# Designing an antibody Fv against a halobacterial output domain-containing protein

The target is a halobacterial output domain-containing protein from Halobacteria, or possibly one domain of it.

Target sequence: MTTDETPVHHGTLPEPTNLRDTLERAGIEHLDVDEERIVVIYQQAILMVTATDGQVTATQELEIELWEAAPHSTASDPESVLTSFTDELAAATGTPR

Starting design, numbered sequentially along each chain: VH: EVQLLESGGGLVQPGGSLRLSCAASGFTSDDPFEAWVRQAPGKGLEWVSLLFSPINFAYYADSVKGRFTISRDNSKNTLFLQMNRLRVEDTAVYFCVRSTGDFSFIFDLWGRGTLVTVSS VL: DIQMTQSPSTLSASVGDRVTMTCRASQTVRRWVAWYQQKPGKAPKLLIYQASNLYSGIPSRFSGSGSGTEFTLTISSLQPDDVATYYCQQYRKFFTFGLGTKVEIK

Predicted structure:
């Protein structure tokens, strides 16, 4: 059955990471939802990022789900938005501060 | 103590418009999740629209997308629902709701509701 | 879209009975389920969040359990004040309410 289920990425970060601090450093707009989840605005899309092995302040395992595509998203592949965000997040984890 | 009060309901013909307001009285400072939930007479609850105020994100149920617009006036601590091209199926009590003191989508604060009747 | 299916639609019981109602999600919502109580003519009231956490001020006779796709609300000893319709809600992805279970006294 073909569905319009939201794409989901699973990611492993190189080390236990404070996700909130990392998003702040990357300048990525976000809002805490609860201890395990942060909602993120990325390229005008809405993503839900879930820490699956801990809390958003100390996690290495993530689930990233597209909640709402950007307004002109018919030209953009939902998987490419998730991949781009995942790559940018991983790069930001390596940034010292 | 925060209280929510909806207003703007009433009788309207199909194709008409109404604007609902939800004024918050009392202190609220960091309730980032506000929504409208409706209930048709004798039926269950249905979410209508969601506003994440800090990130200016609005989302809508498919049944109302393109016809309803959620917005907020921060200076008056008031949530709005602009309802256009109303249909008989939109007849319901409309509740405004908030999530307070929590980092989740749990709505622990509900208004009393305002009735919208769409009828010829 | 995640659908929430509640059963039974109506439940009749005597004061003092243990009452159980269920909610099934069409896909996993892990533990992100809330339960609400609504009395006629009133707004809903939050009872349970995260499947099993009792909200502040709610009597301890209310309890919730479950994870994944199957969830249960239990009233350990039904009181007259508990006559109401009960709704489950998933909040894993936005919100979806069940259609409700109406609880009545025989």
């Amino acid at each position: 059955m073909t569905t319009d289920e939201t794409p989901v990425h699973h990611g492993t970060l190189p080390e236990p990471t404070n996700l909130r601090d990392t998003l702040e450093r990357a300048g990525i707009e976000h809002l805490d939802v609860d201890e395990e989840r942060i909602v993120v605005i990325y390229q005008q899309a809405i993503l839900m990022v879930t820490a699956t092995d801990g809390q958003v302040t100390a996690t290495q395992e993530l689930e990233i789900e597209l909640w709402e595509a950007a307004p002109h998203s018919t030209a953009s592949d939902p998987e490419s938005v998730l991949t781009s965000f995942t790559d940018e997040l991983a790069a930001a984890t390596g940034t010292p501060r | 103590e925060v209280q929510l009060l909806e207003s703007g309901g009433g009788l309207v013909q199909p194709g008409g418009s109404l604007r609902l307001s939800c004024a918050a009285s009392g202190f609220t400072s960091d309730d980032p999740f506000e929504a409208w939930v409706r209930q048709a007479p004798g039926k269950g609850l249905e979410w209508v629209s969601l506003l994440f105020s800090p990130i200016n994100f609005a989302y809508y149920a498919d049944s109302v997308k393109g016809r309803f617009t959620i917005s907020r006036d921060n200076s008056k601590n008031t949530l709005f629902l602009q309802m256009n091209r109303l249909r008989v199926e939109d007849t319901a009590v409309y509740f405004c709701v908030r999530s307070t003191g929590d980092f989740s989508f749990i709505f622990d604060l509900w208004g009393r509701g305002t009735l919208v009747t769409v009828s010829s | 879209d995640i659908q929430m299916t509640q059963s039974p639609s109506t439940l009749s019981a005597s004061v003092g009975d243990r009452v159980t109602m269920t909610c099934r999600a069409s896909q996993t919502v892990r533990r992100w389920v809330a339960w609400y109580q609504q009395k006629p003519g009133k707004a809903p009231k939050l009872l349970i969040y995260q499947a099993s956490n009792l909200y502040s001020g709610i009597p301890s006779r209310f309890s919730g359990s479950g994870s994944g796709t199957e969830f249960t609300l239990t009233i350990s000893s039904l009181q007259p004040d508990d006559v109401a319709t009960y709704y489950c809600q998933q909040y894993r992805k936005f919100f979806t309410f069940g259609l409700g279970t109406k609880v009545e006294i025989k």

Nothing here comes from experiment: every structure and every outcome is a computed prediction.

## VL Trp32→Phe

The first candidate puts a smaller aromatic ring in place of VL Trp32, which lies against target Arg37 from CDR-L1. In the predictions, the replacement appears to compromise binding, and it is not kept. Phenylalanine still touches Arg37, so the difference may be one of degree: tryptophan offers an arginine a broader, more electron-rich face.

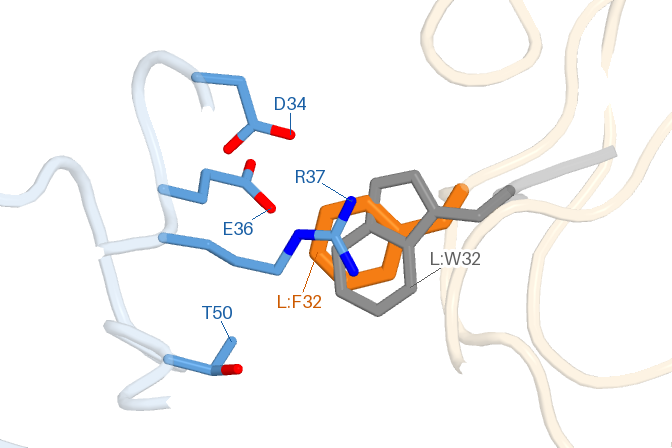
VL Trp32→Phe, with the old side chain in gray, the new one in orange and target Asp34, Glu36, Arg37 and Thr50 in blue. Here and below, any dashes link polar atoms that lie close in one sampled model; the description keeps to bonds found in a majority of the models.

## VL Trp32→Asp

Here the same tryptophan beside target Arg37 gives way to a short acidic residue. With the starting design as the baseline, this sharply lowers predicted affinity, so tryptophan stays. The model cannot place the binder reliably. Aspartate could in principle pair with arginine, but charge seems a poor substitute for a large ring at this position.

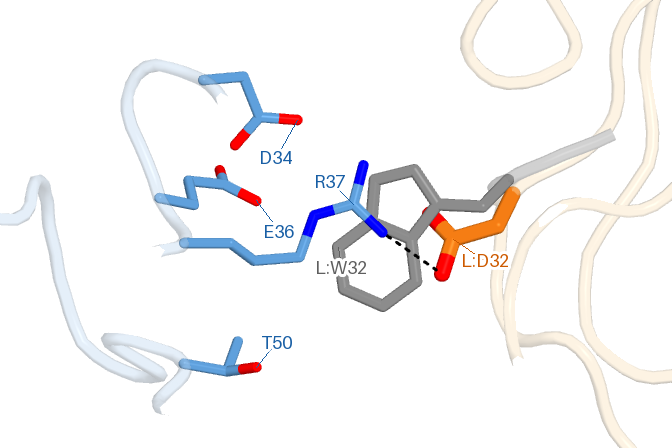
VL Trp32→Asp, shown with target Asp34, Glu36, Arg37 and Thr50.

## VL Arg30→Tyr / VL Lys93→Asn

VL Arg30 only grazes target Thr50, Thr52 and Glu63, while VL Lys93, in CDR-L3, hydrogen-bonds to target Thr6 and rests on Trp67. For tyrosine and asparagine in their places, the model expects binding to fall steeply, and both are dropped. No dependable binding geometry emerges. Removing two positive charges near acidic target residues may be responsible, though their effects cannot be separated here.

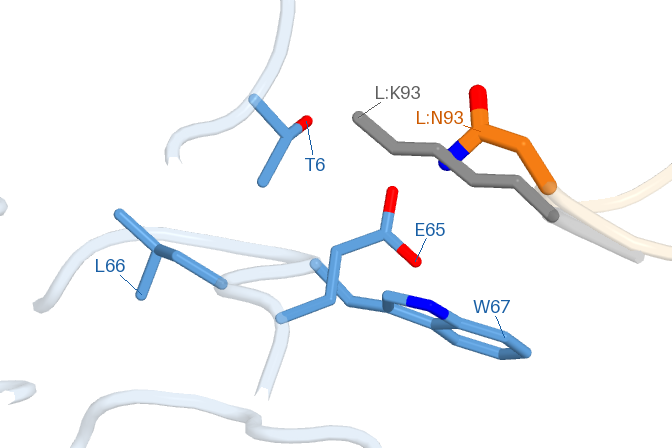
VL Lys93→Asn, overlaid on the earlier design's pose, with target Thr6, Glu65 and Trp67.

## VL Lys93→Arg

This candidate keeps the positive charge of VL Lys93, beside target Thr6 and Trp67, on a longer side chain. Its computed effect appears neutral, and lysine is retained. Arginine preserves the hydrogen bond to Thr6 and forms a salt bridge with target Glu65, but leaves Trp67. Meanwhile VL Arg92 loses its own bridge to Glu65, and VH Phe33 loses target Leu31 and Val33. The gains and losses plausibly cancel.

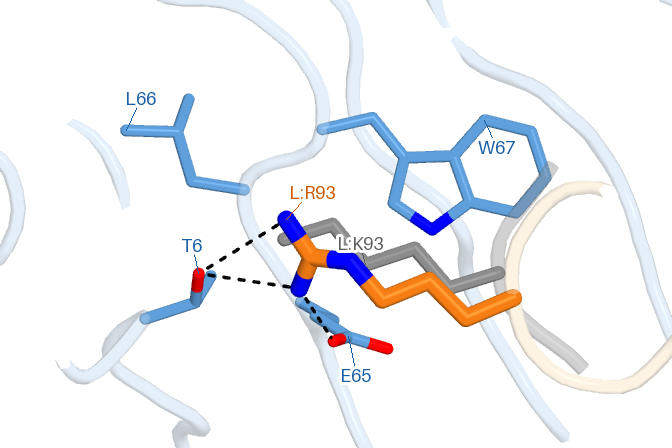
VL Lys93→Arg, shown with target Thr6, Glu65 and Trp67.

## VL Arg92→Trp

VL Arg92, in CDR-L3, forms salt bridges with target Glu63 and Glu65, and its backbone hydrogen-bonds to target Arg37. Relative to the starting design, tryptophan here lowers modelled affinity and is set aside. The resulting complex is too uncertain to read contacts from, but a bulky neutral ring cannot balance the two glutamates, which is a likely cost.

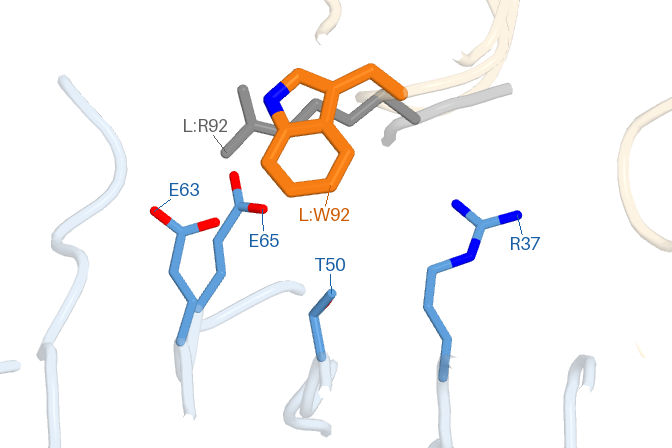
VL Arg92→Trp, shown with target Arg37, Glu63 and Glu65.

## VH Ile55→His

VH Ile55, in CDR-H2, makes a hydrophobic contact with target Ile41. For histidine, the model expects binding to fall, so the starting design stands. The new ring sits against target Glu29 instead, and VH Phe33 loses contact with target Leu31 and Val33. A polar ring probably suits this aliphatic patch less well than a hydrocarbon side chain does.

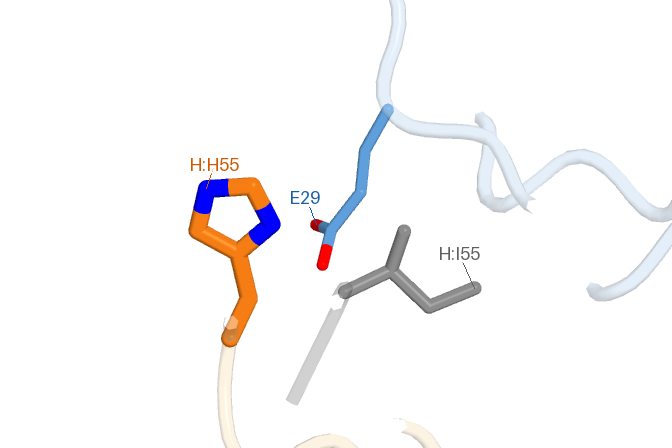
VH Ile55→His with target Glu29, the old binder overlaid on the new pose.

## VH Phe105→Tyr

This replacement adds a hydroxyl to VH Phe105, the CDR-H3 residue nestled among target Val33, Met48 and Trp67. It appears to weaken predicted binding and is not adopted. Of those partners, tyrosine keeps only Trp67. Burying a hydroxyl without a hydrogen-bond partner is costly, which may draw the ring away from the valine and methionine.

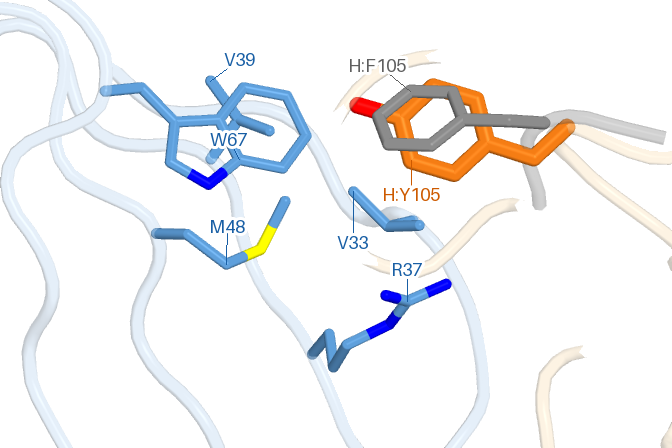
VH Phe105→Tyr, shown with target Val33, Met48 and Trp67.

## VH Phe57→Tyr / VL Lys93→Arg

VH Phe57, in CDR-H2, leans on target Ile46, and VL Lys93 touches target Thr6 and Trp67. Replacing both keeps computed affinity at about the starting level, and neither change is carried forward. Tyrosine holds on to Ile46 and adds a hydrogen bond to the backbone of target Gln44. Arginine again trades Trp67 for a bridge to target Glu65. Since arginine alone is also neutral, the extra hydrogen bond seems to add little.

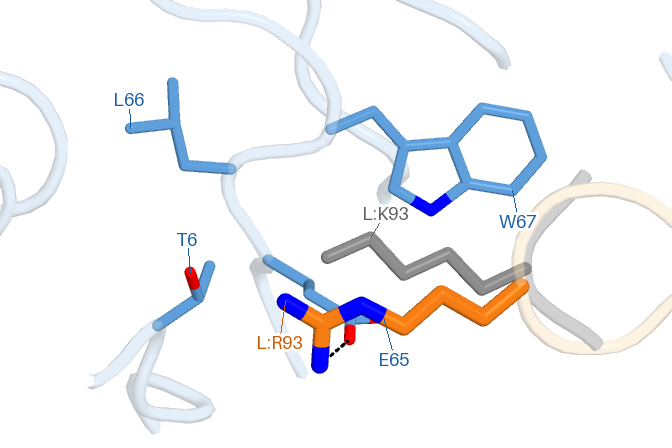
VL Lys93→Arg in the paired candidate, with target Thr6, Glu65 and Trp67.

## VH Ile55→Leu / VH Phe103→Met

VH Ile55 touches target Ile41, while VH Phe103, in CDR-H3, lies against target Asp34 and shares a backbone hydrogen bond with it. For the two replacements together, the model expects binding to rise, making this the best design so far.

Leucine settles against target Glu29, His30 and Leu31, and nearby VH Phe52 picks up target Ile41 and Ile46. Methionine makes no lasting contact with the target. A better fit of CDR-H2 over the hydrophobic strands is a reasonable explanation, but neither replacement is tested alone.

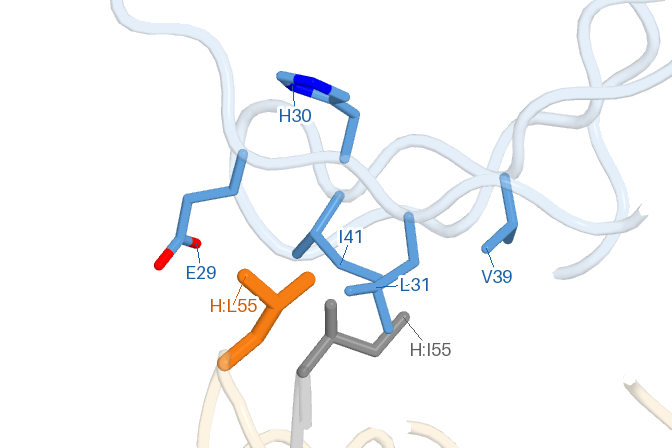
VH Ile55→Leu, shown with target Glu29, His30, Leu31 and Ile41.

## VH Phe33→Trp

In the updated design, VH Phe33 of CDR-H1 rests on target Leu31 and Val39. Enlarging it to tryptophan appears to compromise modelled binding, so phenylalanine stays. Tryptophan leaves both partners for target Trp67, and VH Leu55, Phe57 and Tyr59 each lose a hydrophobic contact. The larger ring probably shifts the binder off its seat, and new contacts from CDR-H3 and CDR-L1 do not seem to compensate.

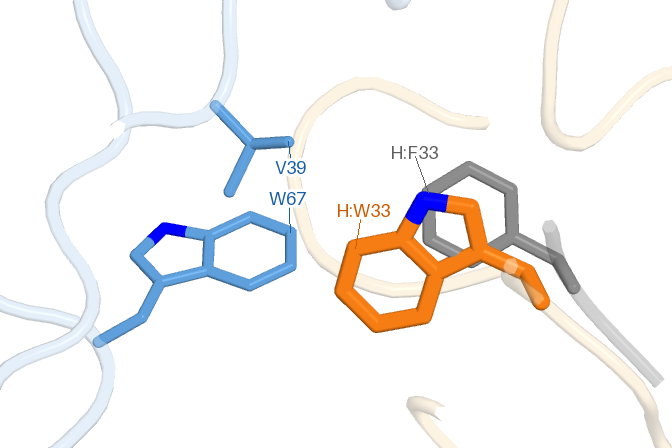
VH Phe33→Trp with target Val39 and Trp67, the old binder overlaid on the new pose.

## VH Ser104→Gly

VH Ser104, in CDR-H3, touches target Val33 and hydrogen-bonds to its backbone. Against the best design so far, glycine here raises predicted affinity greatly, and it is carried forward with VH Leu55 and Met103.

Glycine hardly reaches Val33, but neighbouring VH Phe105 gains contact with target Met48, and VL Lys93 gains a salt bridge to target Glu65. VH Tyr59 loses a hydrogen bond to target Glu68. Removing the side chain may give the loop the room or flexibility to seat Phe105 more fully.

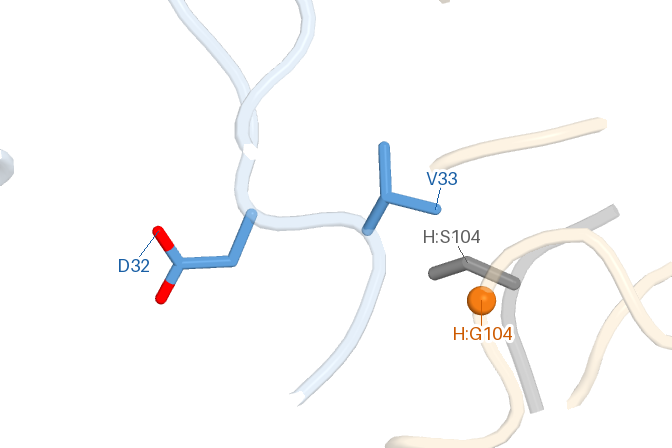
VH Ser104→Gly, shown with target Asp32 and Val33.

## VH Ser53→Pro / VL Trp32→Phe

VH Ser53 has no stable target contact, and VL Trp32 now lies against target Glu36 and Arg37. For this pair of replacements, the model expects a large fall in binding, and neither is kept. Phenylalanine retains only Arg37. Proline stays clear of the target, but adjacent VH Phe52 loses target Ile41 and Ile46. Proline may distort CDR-H2, adding to the penalty predicted earlier for the smaller VL ring.

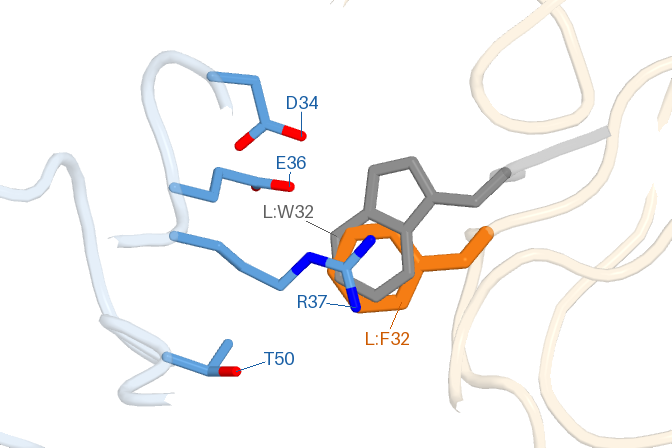
VL Trp32→Phe in the paired candidate, with target Asp34, Glu36 and Arg37.

## VL Lys93→Asn

VL Lys93 now bridges to target Glu65 and lies along Trp67. In the predictions, asparagine alone appears to compromise binding severely, so lysine remains. Asparagine still touches Trp67, but the salt bridge becomes a hydrogen bond, and VH Phe33 and Phe52 lose some hydrophobic contacts. The position seems to need lysine's charge and reach.

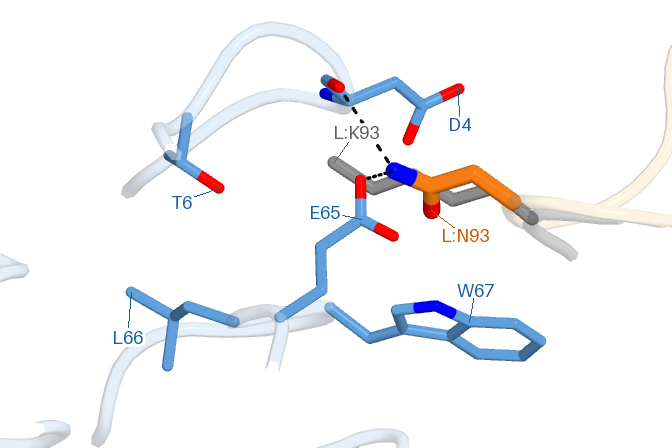
VL Lys93→Asn, shown with target Asp4, Thr6, Glu65 and Trp67.

## VL Arg30→Tyr / VL Lys93→Asn, on the updated design

This pair returns with VL Arg30 just brushing target Thr50 and Thr52, and VL Lys93 engaging target Glu65 and Trp67. Compared with the best design so far, it lowers computed affinity sharply and is discarded. Tyrosine lies against target Glu63 and hydrogen-bonds to it, while asparagine again hydrogen-bonds to Glu65. Asparagine alone is enough for a large predicted loss, and tyrosine's new contacts do not rescue it.

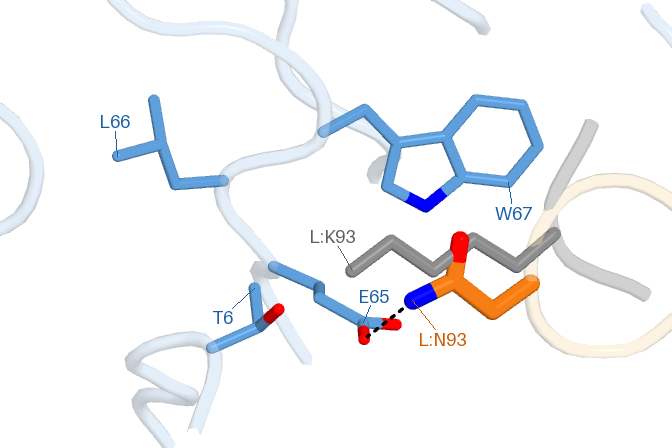
VL Lys93→Asn in the paired candidate, with target Thr6, Glu65 and Trp67.

## VL Arg30→Tyr / VL Arg92→Lys

VL Arg30 skims target Thr50 and Thr52, whereas VL Arg92 pairs with target Glu63 and Glu65. For tyrosine and lysine, the model expects binding to fall steeply, and both arginines stay. Lysine keeps both salt bridges and the backbone bond to target Arg37, and tyrosine hydrogen-bonds to Glu63, so local contacts do not explain the result. Contacts lost by VH Phe33, Phe52 and Phe57 may matter, but neither replacement can be singled out.

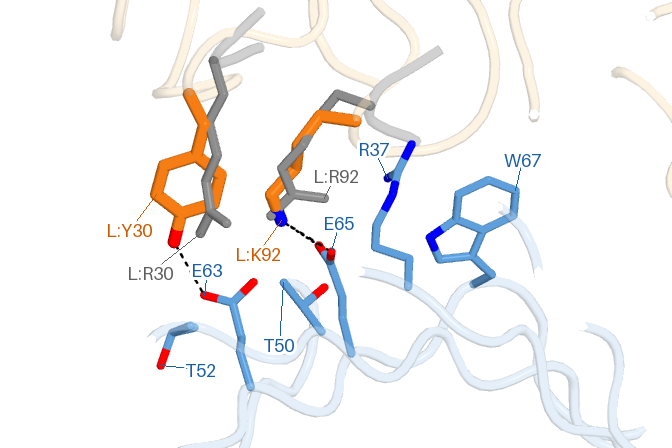
VL Arg30→Tyr / VL Arg92→Lys, shown with target Arg37, Thr50, Thr52, Glu63 and Glu65.

## VH Leu55→Ile / VL Lys93→Arg

VH Leu55, against target Glu29, His30 and Leu31, reverts to isoleucine, while VL Lys93, against target Glu65 and Trp67, becomes arginine. Together they appear to weaken predicted binding greatly and are not adopted.

Isoleucine exchanges His30 for target Ile41. Arginine touches target Thr6 and Trp67 and bonds to the latter's backbone, but makes no bridge to Glu65. VL Phe94 also loses target Ile46 and Glu68. Arginine's earlier neutrality points toward the reversion, although the lost bridge may matter in this background.

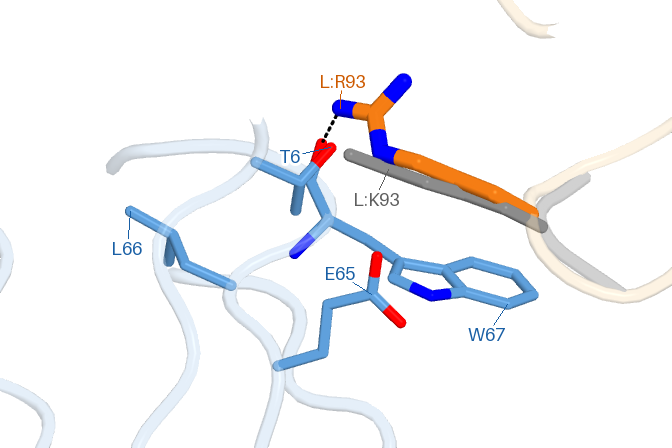
VL Lys93→Arg in this pairing, with target Thr6, Glu65, Leu66 and Trp67.

## Final design: VH Ile55→Leu / VH Phe103→Met / VH Ser104→Gly

The best design overall carries these three replacements and an unchanged VL. Its interface is modelled with confidence, and it is predicted to bind far better than the starting design.

Final sequence: VH: EVQLLESGGGLVQPGGSLRLSCAASGFTSDDPFEAWVRQAPGKGLEWVSLLFSPLNFAYYADSVKGRFTISRDNSKNTLFLQMNRLRVEDTAVYFCVRSTGDMGFIFDLWGRGTLVTVSS VL: DIQMTQSPSTLSASVGDRVTMTCRASQTVRRWVAWYQQKPGKAPKLLIYQASNLYSGIPSRFSGSGSGTEFTLTISSLQPDDVATYYCQQYRKFFTFGLGTKVEIK

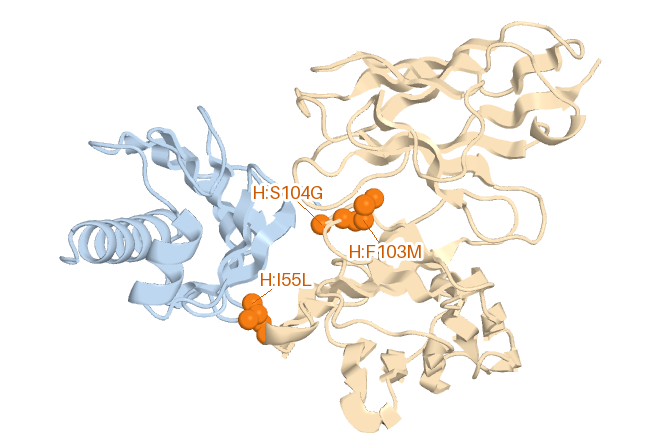
The whole final complex, with the target in pale blue, the binder in pale orange and the side chains that differ from the start as orange spheres.

## What the predictions favor

The predictions favor closely fitted hydrophobic side chains over target Leu31, Val39, Ile41 and Ile46, supplied chiefly by VH Phe33, Phe52, Leu55 and Phe57. Target Val33, Met48 and Trp67 suit a nonpolar ring at VH 105, with glycine before it at VH 104. VH 103 need not touch the target.

On VL, they favor a large aromatic, Trp32, against target Arg37, and long positive side chains facing the target's glutamates: Arg92 for Glu63 and Glu65, and Lys93 for Glu65. VL Phe94 adds cover over target Ile46 and Trp67, and framework residue VH Lys65 pairs with target Glu68.

They argue against more bulk at VH 33, polar rings at VH 55 or 105, a smaller or acidic residue at VL 32, and neutral residues at VL 92 or 93. Proline at VH 53, tyrosine at VL 30 and lysine at VL 92 are suspect, though seen only in pairs. Extra hydrogen bonds bring no clear predicted benefit, so preserving the hydrophobic fit and the salt bridges at VL 92 and 93 comes first.